User: Which surface of the target does this 69-residue minibinder cover? The target is a glyoxalase/bleomycin resistance protein/dioxygenase superfamily protein from Pseudomonadota.

Target: MNSIWTKVKPSTVKNDSAVEFPTKTRFHIALNVKDVTELKYFYNNLFGKEPHTERDGYIKYDLEEPPLNISLNRVQHNAKGNGNFGIQAKDSLNIEKIESRLKKEGIKIHKLNNGSGIKVKDPEGNQWSITSANG

Starting binder: MEDFISKSFTLKGDDAELDVTILKDDDEYYIYVAFEYDGIKFSANQKVPPEEALEEYEEYVDNARRVMR

Expert: It covers a strand edge and the hydrophobic patch beside it. The binder's fourth strand pairs with the backbone of target Asn84, Gly86 and Gln88, while binder side chains meet target Trp5, Phe27, Pro67 and Phe85. All structures and outcomes here come from prediction, with nothing measured in an experiment.

User: What does F35K do?

Expert: F35K scores far below the starting design. Binder Phe35, on the third strand, rests against target Phe27 and Pro67; with lysine, the binder cannot be placed reliably. A charge probably suits this nonpolar patch poorly.

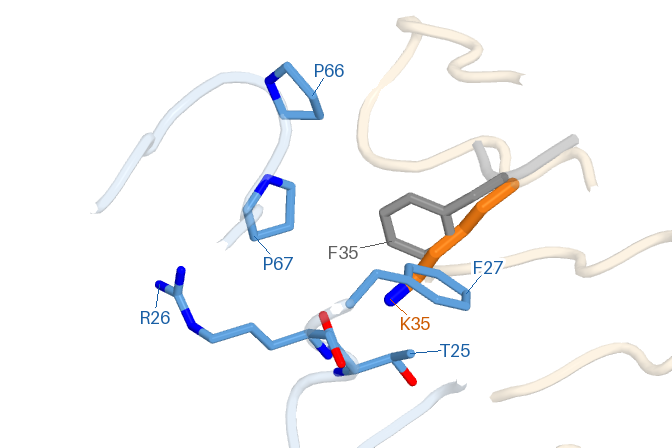
F35K overlaid on the earlier pose, with the old side chain gray, the new one orange, and target residues including Phe27 and Pro67 blue. Each close-up shows one of several predicted models, with close polar atoms joined by dashes; the description keeps to bonds found in a majority of the models.

User: And A44P?

Expert: A44P sharply reduces predicted binding. Binder Ala44 touches target Phe85 from the middle of the pairing strand, and the candidate has no dependable pose. Proline lacks an amide hydrogen and restricts the backbone, so it likely distorts that strand.

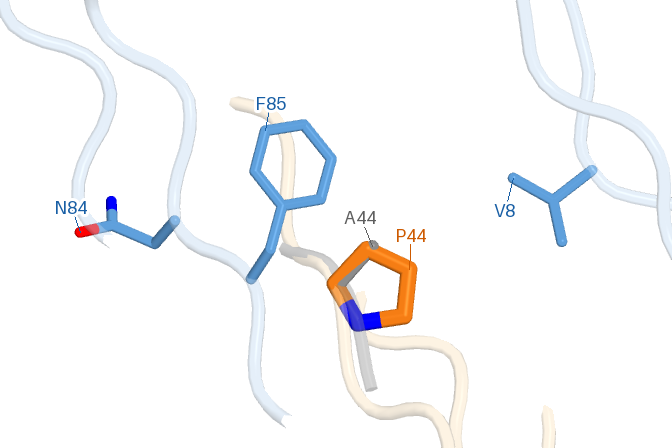
A44P overlaid on the earlier pose, near target Asn84 and Phe85.

User: What about L11V+F42V?

Expert: L11V+F42V scores far above the start and becomes the current lead. Binder position 11, on the first strand, has no lasting contact either way. On the fourth, Phe42 meets target Ile29, Leu68, Phe85 and Trp128, whereas Val42 meets target Phe27. The binder shifts, bringing its Ile40 to target Pro67 and its Ala44 to Phe27. A smaller side chain may seat the sheet better, but neither mutation is tested alone.

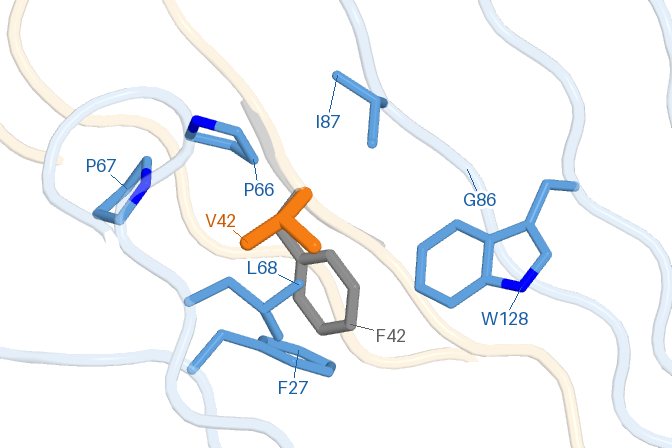
F42V among target Phe27, Leu68 and Trp128.

User: How does S43T+Q46M fare?

Expert: S43T+Q46M is predicted to bind much more weakly than the current lead. On the pairing strand, Thr43 adds a hydrogen bond to target Gly86, and Met46 reaches target Ile4 as well as Trp5. These added contacts do not explain the drop.

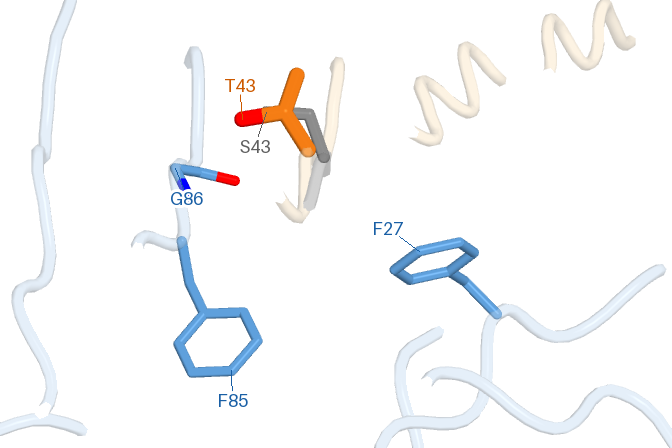
S43T beside target Phe85 and Gly86.

User: And N45L?

Expert: N45L leaves predicted binding essentially unchanged. Binder Leu45 leans on target Asn84 and keeps asparagine's backbone hydrogen bond to it, which probably matters more than the side chain.

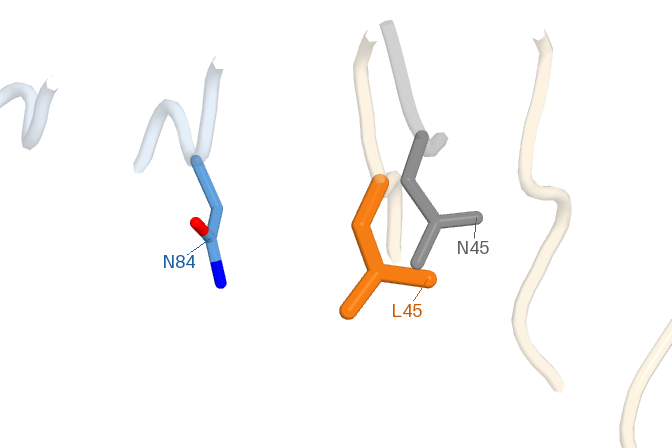
N45L beside target Asn84.

User: What happens with F35Y?

Expert: F35Y improves predicted binding and is carried forward. The binder's ring still covers target Thr25, Phe27 and Pro67, though it leaves Val8, and binder Lys41 settles against target Gln88. Tyrosine preserves the aromatic face, and its hydroxyl may suit the patch's polar rim.

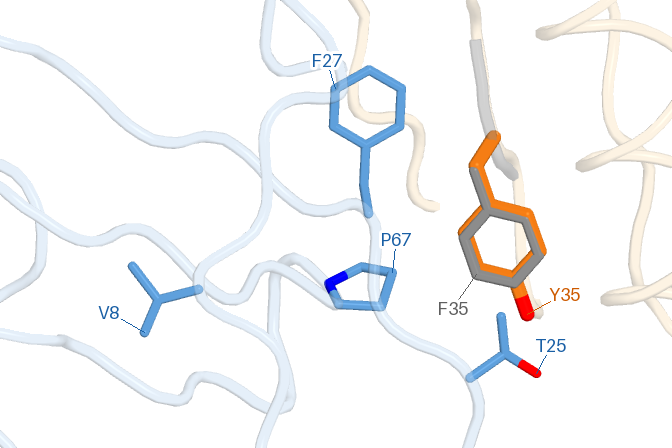
F35Y with target Val8, Thr25, Phe27 and Pro67.

User: And Y35W+K41E?

Expert: Y35W+K41E scores far below the current lead, with no trustworthy placement. Tryptophan may be too bulky where binder Tyr35 meets target Phe27 and Pro67, while Glu41 reverses a binder charge beside target Gln88. Either could be responsible.

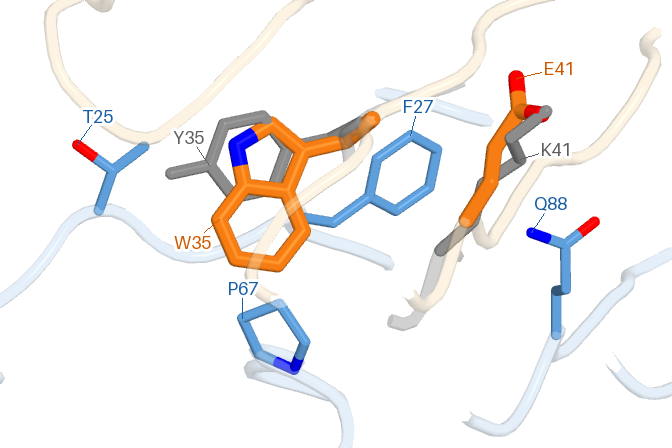
Y35W+K41E overlaid on the earlier pose, near target Phe27, Pro67 and Gln88.

User: What does N63A do?

Expert: With N63A, predicted binding is reduced. Asn63, on the binder's helix, only grazes target Lys7, and alanine has no regular partner. Binder Val42 also loses its contacts with target Pro66, Pro67 and Leu68, suggesting an indirect effect on how the sheet sits.

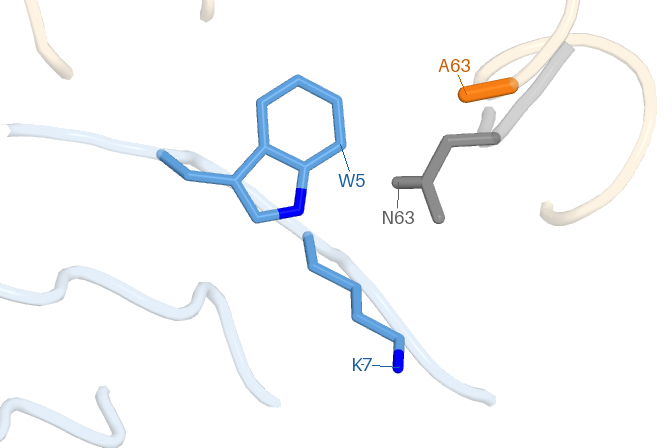
N63A near target Trp5 and Lys7.

User: How about L18I?

Expert: L18I is predicted to bind more tightly and becomes the current lead. On the binder's second strand, Leu18 has no persistent contact, but Ile18 reaches target Phe27. The pose adjusts: binder Val33 gains target Ile29, and binder Tyr35 trades target Thr25 for Pro66 and Leu68. Isoleucine favors strands and may fit the sheet more closely to this patch.

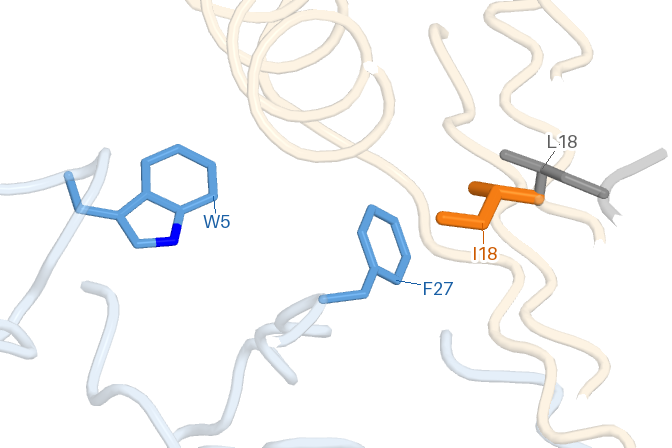
L18I with target Trp5 and Phe27.

User: And S43T+R69Q?

Expert: S43T+R69Q scores about level with the current lead. Binder Thr43 again adds a hydrogen bond to target Gly86, and the binder's last residue has no settled contact in either form. This hints that Q46M drives the loss in S43T+Q46M, although the backgrounds differ.

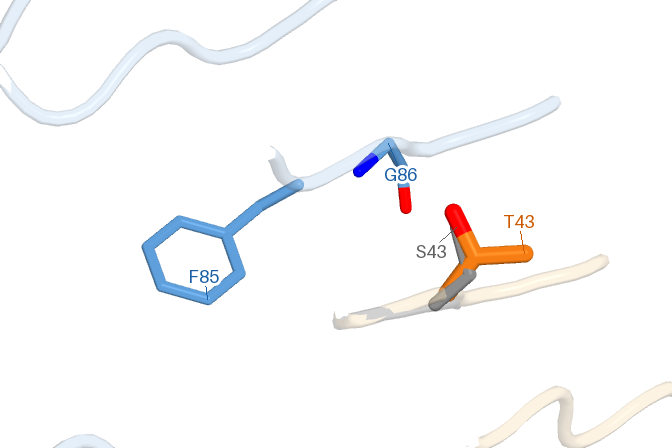
S43T next to target Phe85 and Gly86.

User: What about Q46R?

Expert: Q46R is predicted to bind more weakly. In the current lead, binder Gln46 hydrogen-bonds to the backbone of target Ala30 and Asn32 and lies against Leu31 and Phe85. Arginine keeps only the Ala30 bond. Glutamine's shorter side chain, able to both donate and accept hydrogen bonds, seems the better fit.

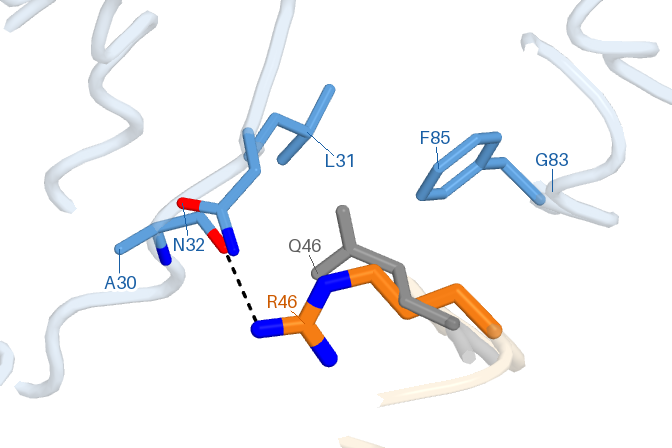
Q46R among target Ala30, Leu31, Asn32 and Phe85.

User: How does I40E+Y60T fare?

Expert: I40E+Y60T greatly reduces predicted binding. On the binder's fourth strand, Glu40 keeps isoleucine's contacts with target Glu65, Pro66 and Lys90, but puts a like charge near Glu65. On the helix, Tyr60 touches target Phe27 and hydrogen-bonds to the Ala30 backbone, whereas Thr60 meets target Trp5 in a shifted pose. Both mutations plausibly cost something.

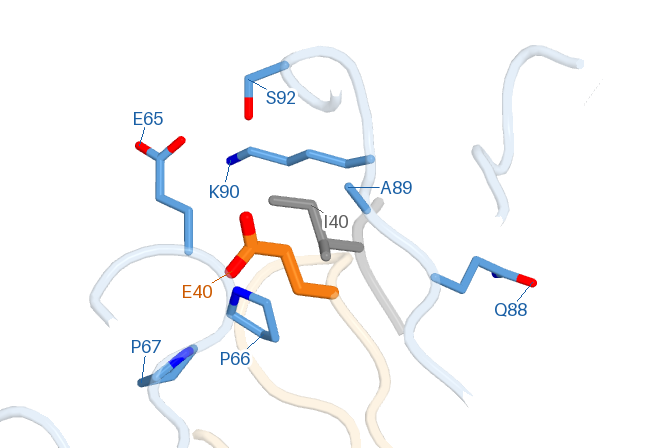
I40E near target Glu65, Pro66 and Lys90.

User: And Y60T alone?

Expert: Y60T also scores far below the current lead. The same tyrosine contacts vanish, the binder shifts, and its Gln46 loses the bonds to target Ala30 and Asn32. Threonine is probably too short to anchor the helix. Since this mutation alone causes a large loss, the cost of I40E stays unknown.

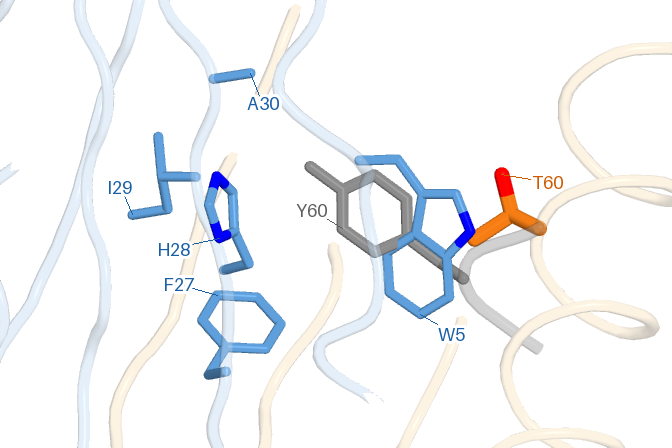
Y60T with target Trp5, Phe27 and Ala30.

User: What does A64I do?

Expert: A64I is predicted to bind far more weakly. Ala64, on the binder's helix, just brushes target Phe27; isoleucine makes no stable contact, and the binder docks differently. There may be too little room for a branched side chain.

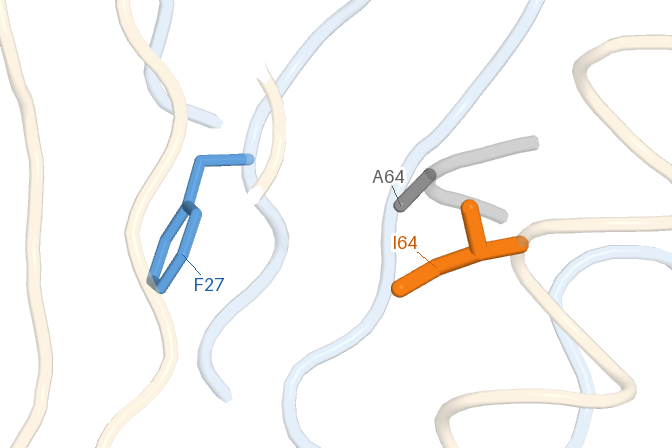
A64I near target Phe27.

User: And E59A+R66E?

Expert: Predicted binding is about the same with E59A+R66E. Both binder helix positions go from no consistent contact to touching the target, Ala59 at Trp5 and Glu66 at Thr25. These contacts may be peripheral, or the effects may cancel.

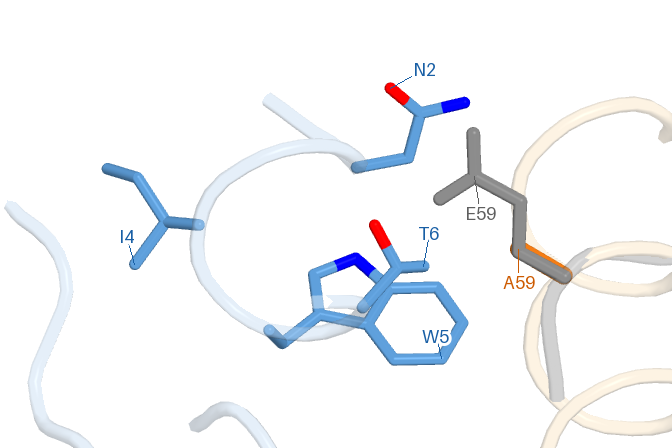
E59A near target Ile4, Trp5 and Thr6.

User: What does N45L do in the current lead?

Expert: N45L again scores about level. The pose shifts, but the backbone bond to target Asn84 persists, consistent with this binder position working mainly through its backbone.

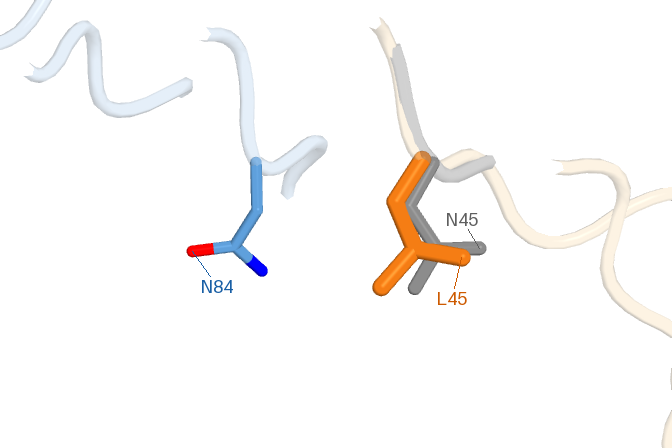
N45L alongside target Asn84.

User: How about V33I+A44L?

Expert: V33I+A44L scores below the current lead. On the binder's third strand, Ile33 keeps valine's contacts with target Phe27 and Ile29. Binder Leu44 reaches beyond target Phe85 to Ile29 and Leu31, but binder Gln46 loses Phe85 and binder Tyr35 loses target Pro67. Extra bulk from either mutation may displace those neighbors.

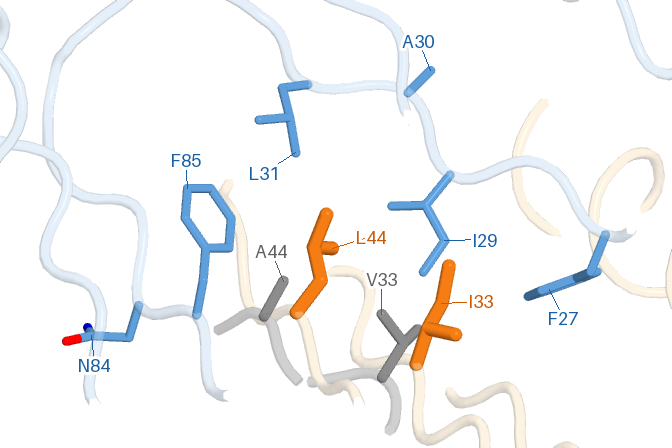
V33I+A44L among target Phe27, Ile29, Leu31 and Phe85.

User: And K41R?

Expert: K41R makes no clear difference to predicted binding. Binder Arg41 retains lysine's positive charge and its backbone bond to target Gln88, which likely explains the tie.

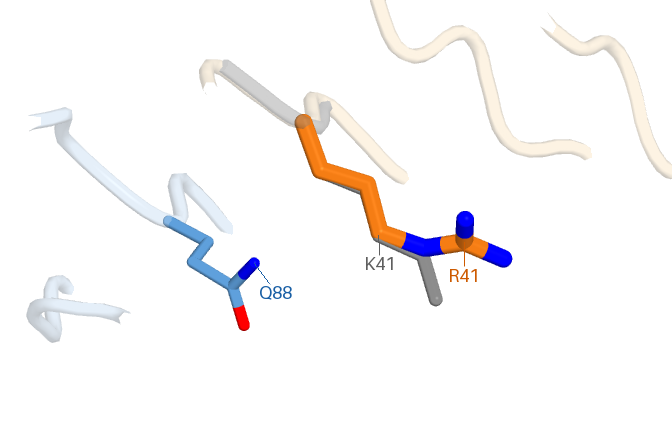
K41R beside target Gln88.

User: Which candidate is best overall, and what does this target want?

Expert: The best carries L11V+L18I+F35Y+F42V. It scores far above the start, with a confidently predicted interface.

Final binder: MEDFISKSFTVKGDDAEIDVTILKDDDEYYIYVAYEYDGIKVSANQKVPPEEALEEYEEYVDNARRVMR

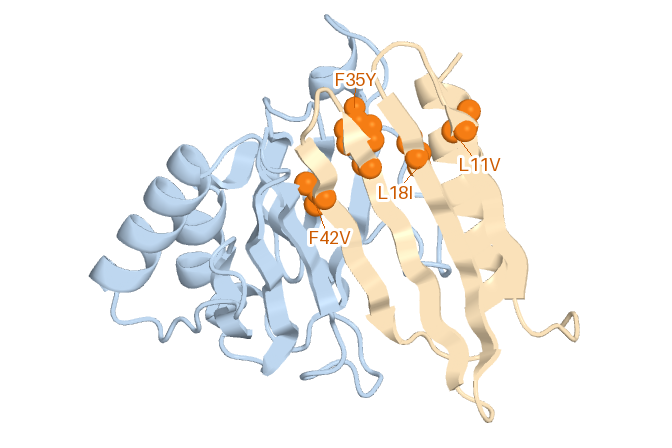
The final complex, with the target pale blue, the binder pale orange and the side chains of L11V+L18I+F35Y+F42V as orange spheres.

The predictions favor an unbroken binder strand whose positions 41, 43 and 45 pair with the backbone of target Gln88, Gly86 and Asn84. Those positions tolerate arginine, threonine and leucine, respectively.

Over target Phe27, Ile29 and Pro66 through Leu68, they favor tyrosine at binder position 35 amid compact branched side chains: Ile18, Val33, Ile40 and Val42, though the gain with Val42 is only seen together with L11V. Binder Gln46 and Tyr60 appear to anchor the pose by combining close packing with hydrogen bonds to the target backbone. Binder Asn63, which ends up bonded to the backbone of target Arg26 and His28, is also worth keeping.

In the binder, the predictions disfavor lysine at 35, proline at 44, arginine at 46, threonine at 60, alanine at 63 and isoleucine at 64. Added bulk at 33, 35 or 44, methionine at 46 and glutamate at 40 or 41 are suspect, but that evidence comes only from paired mutations.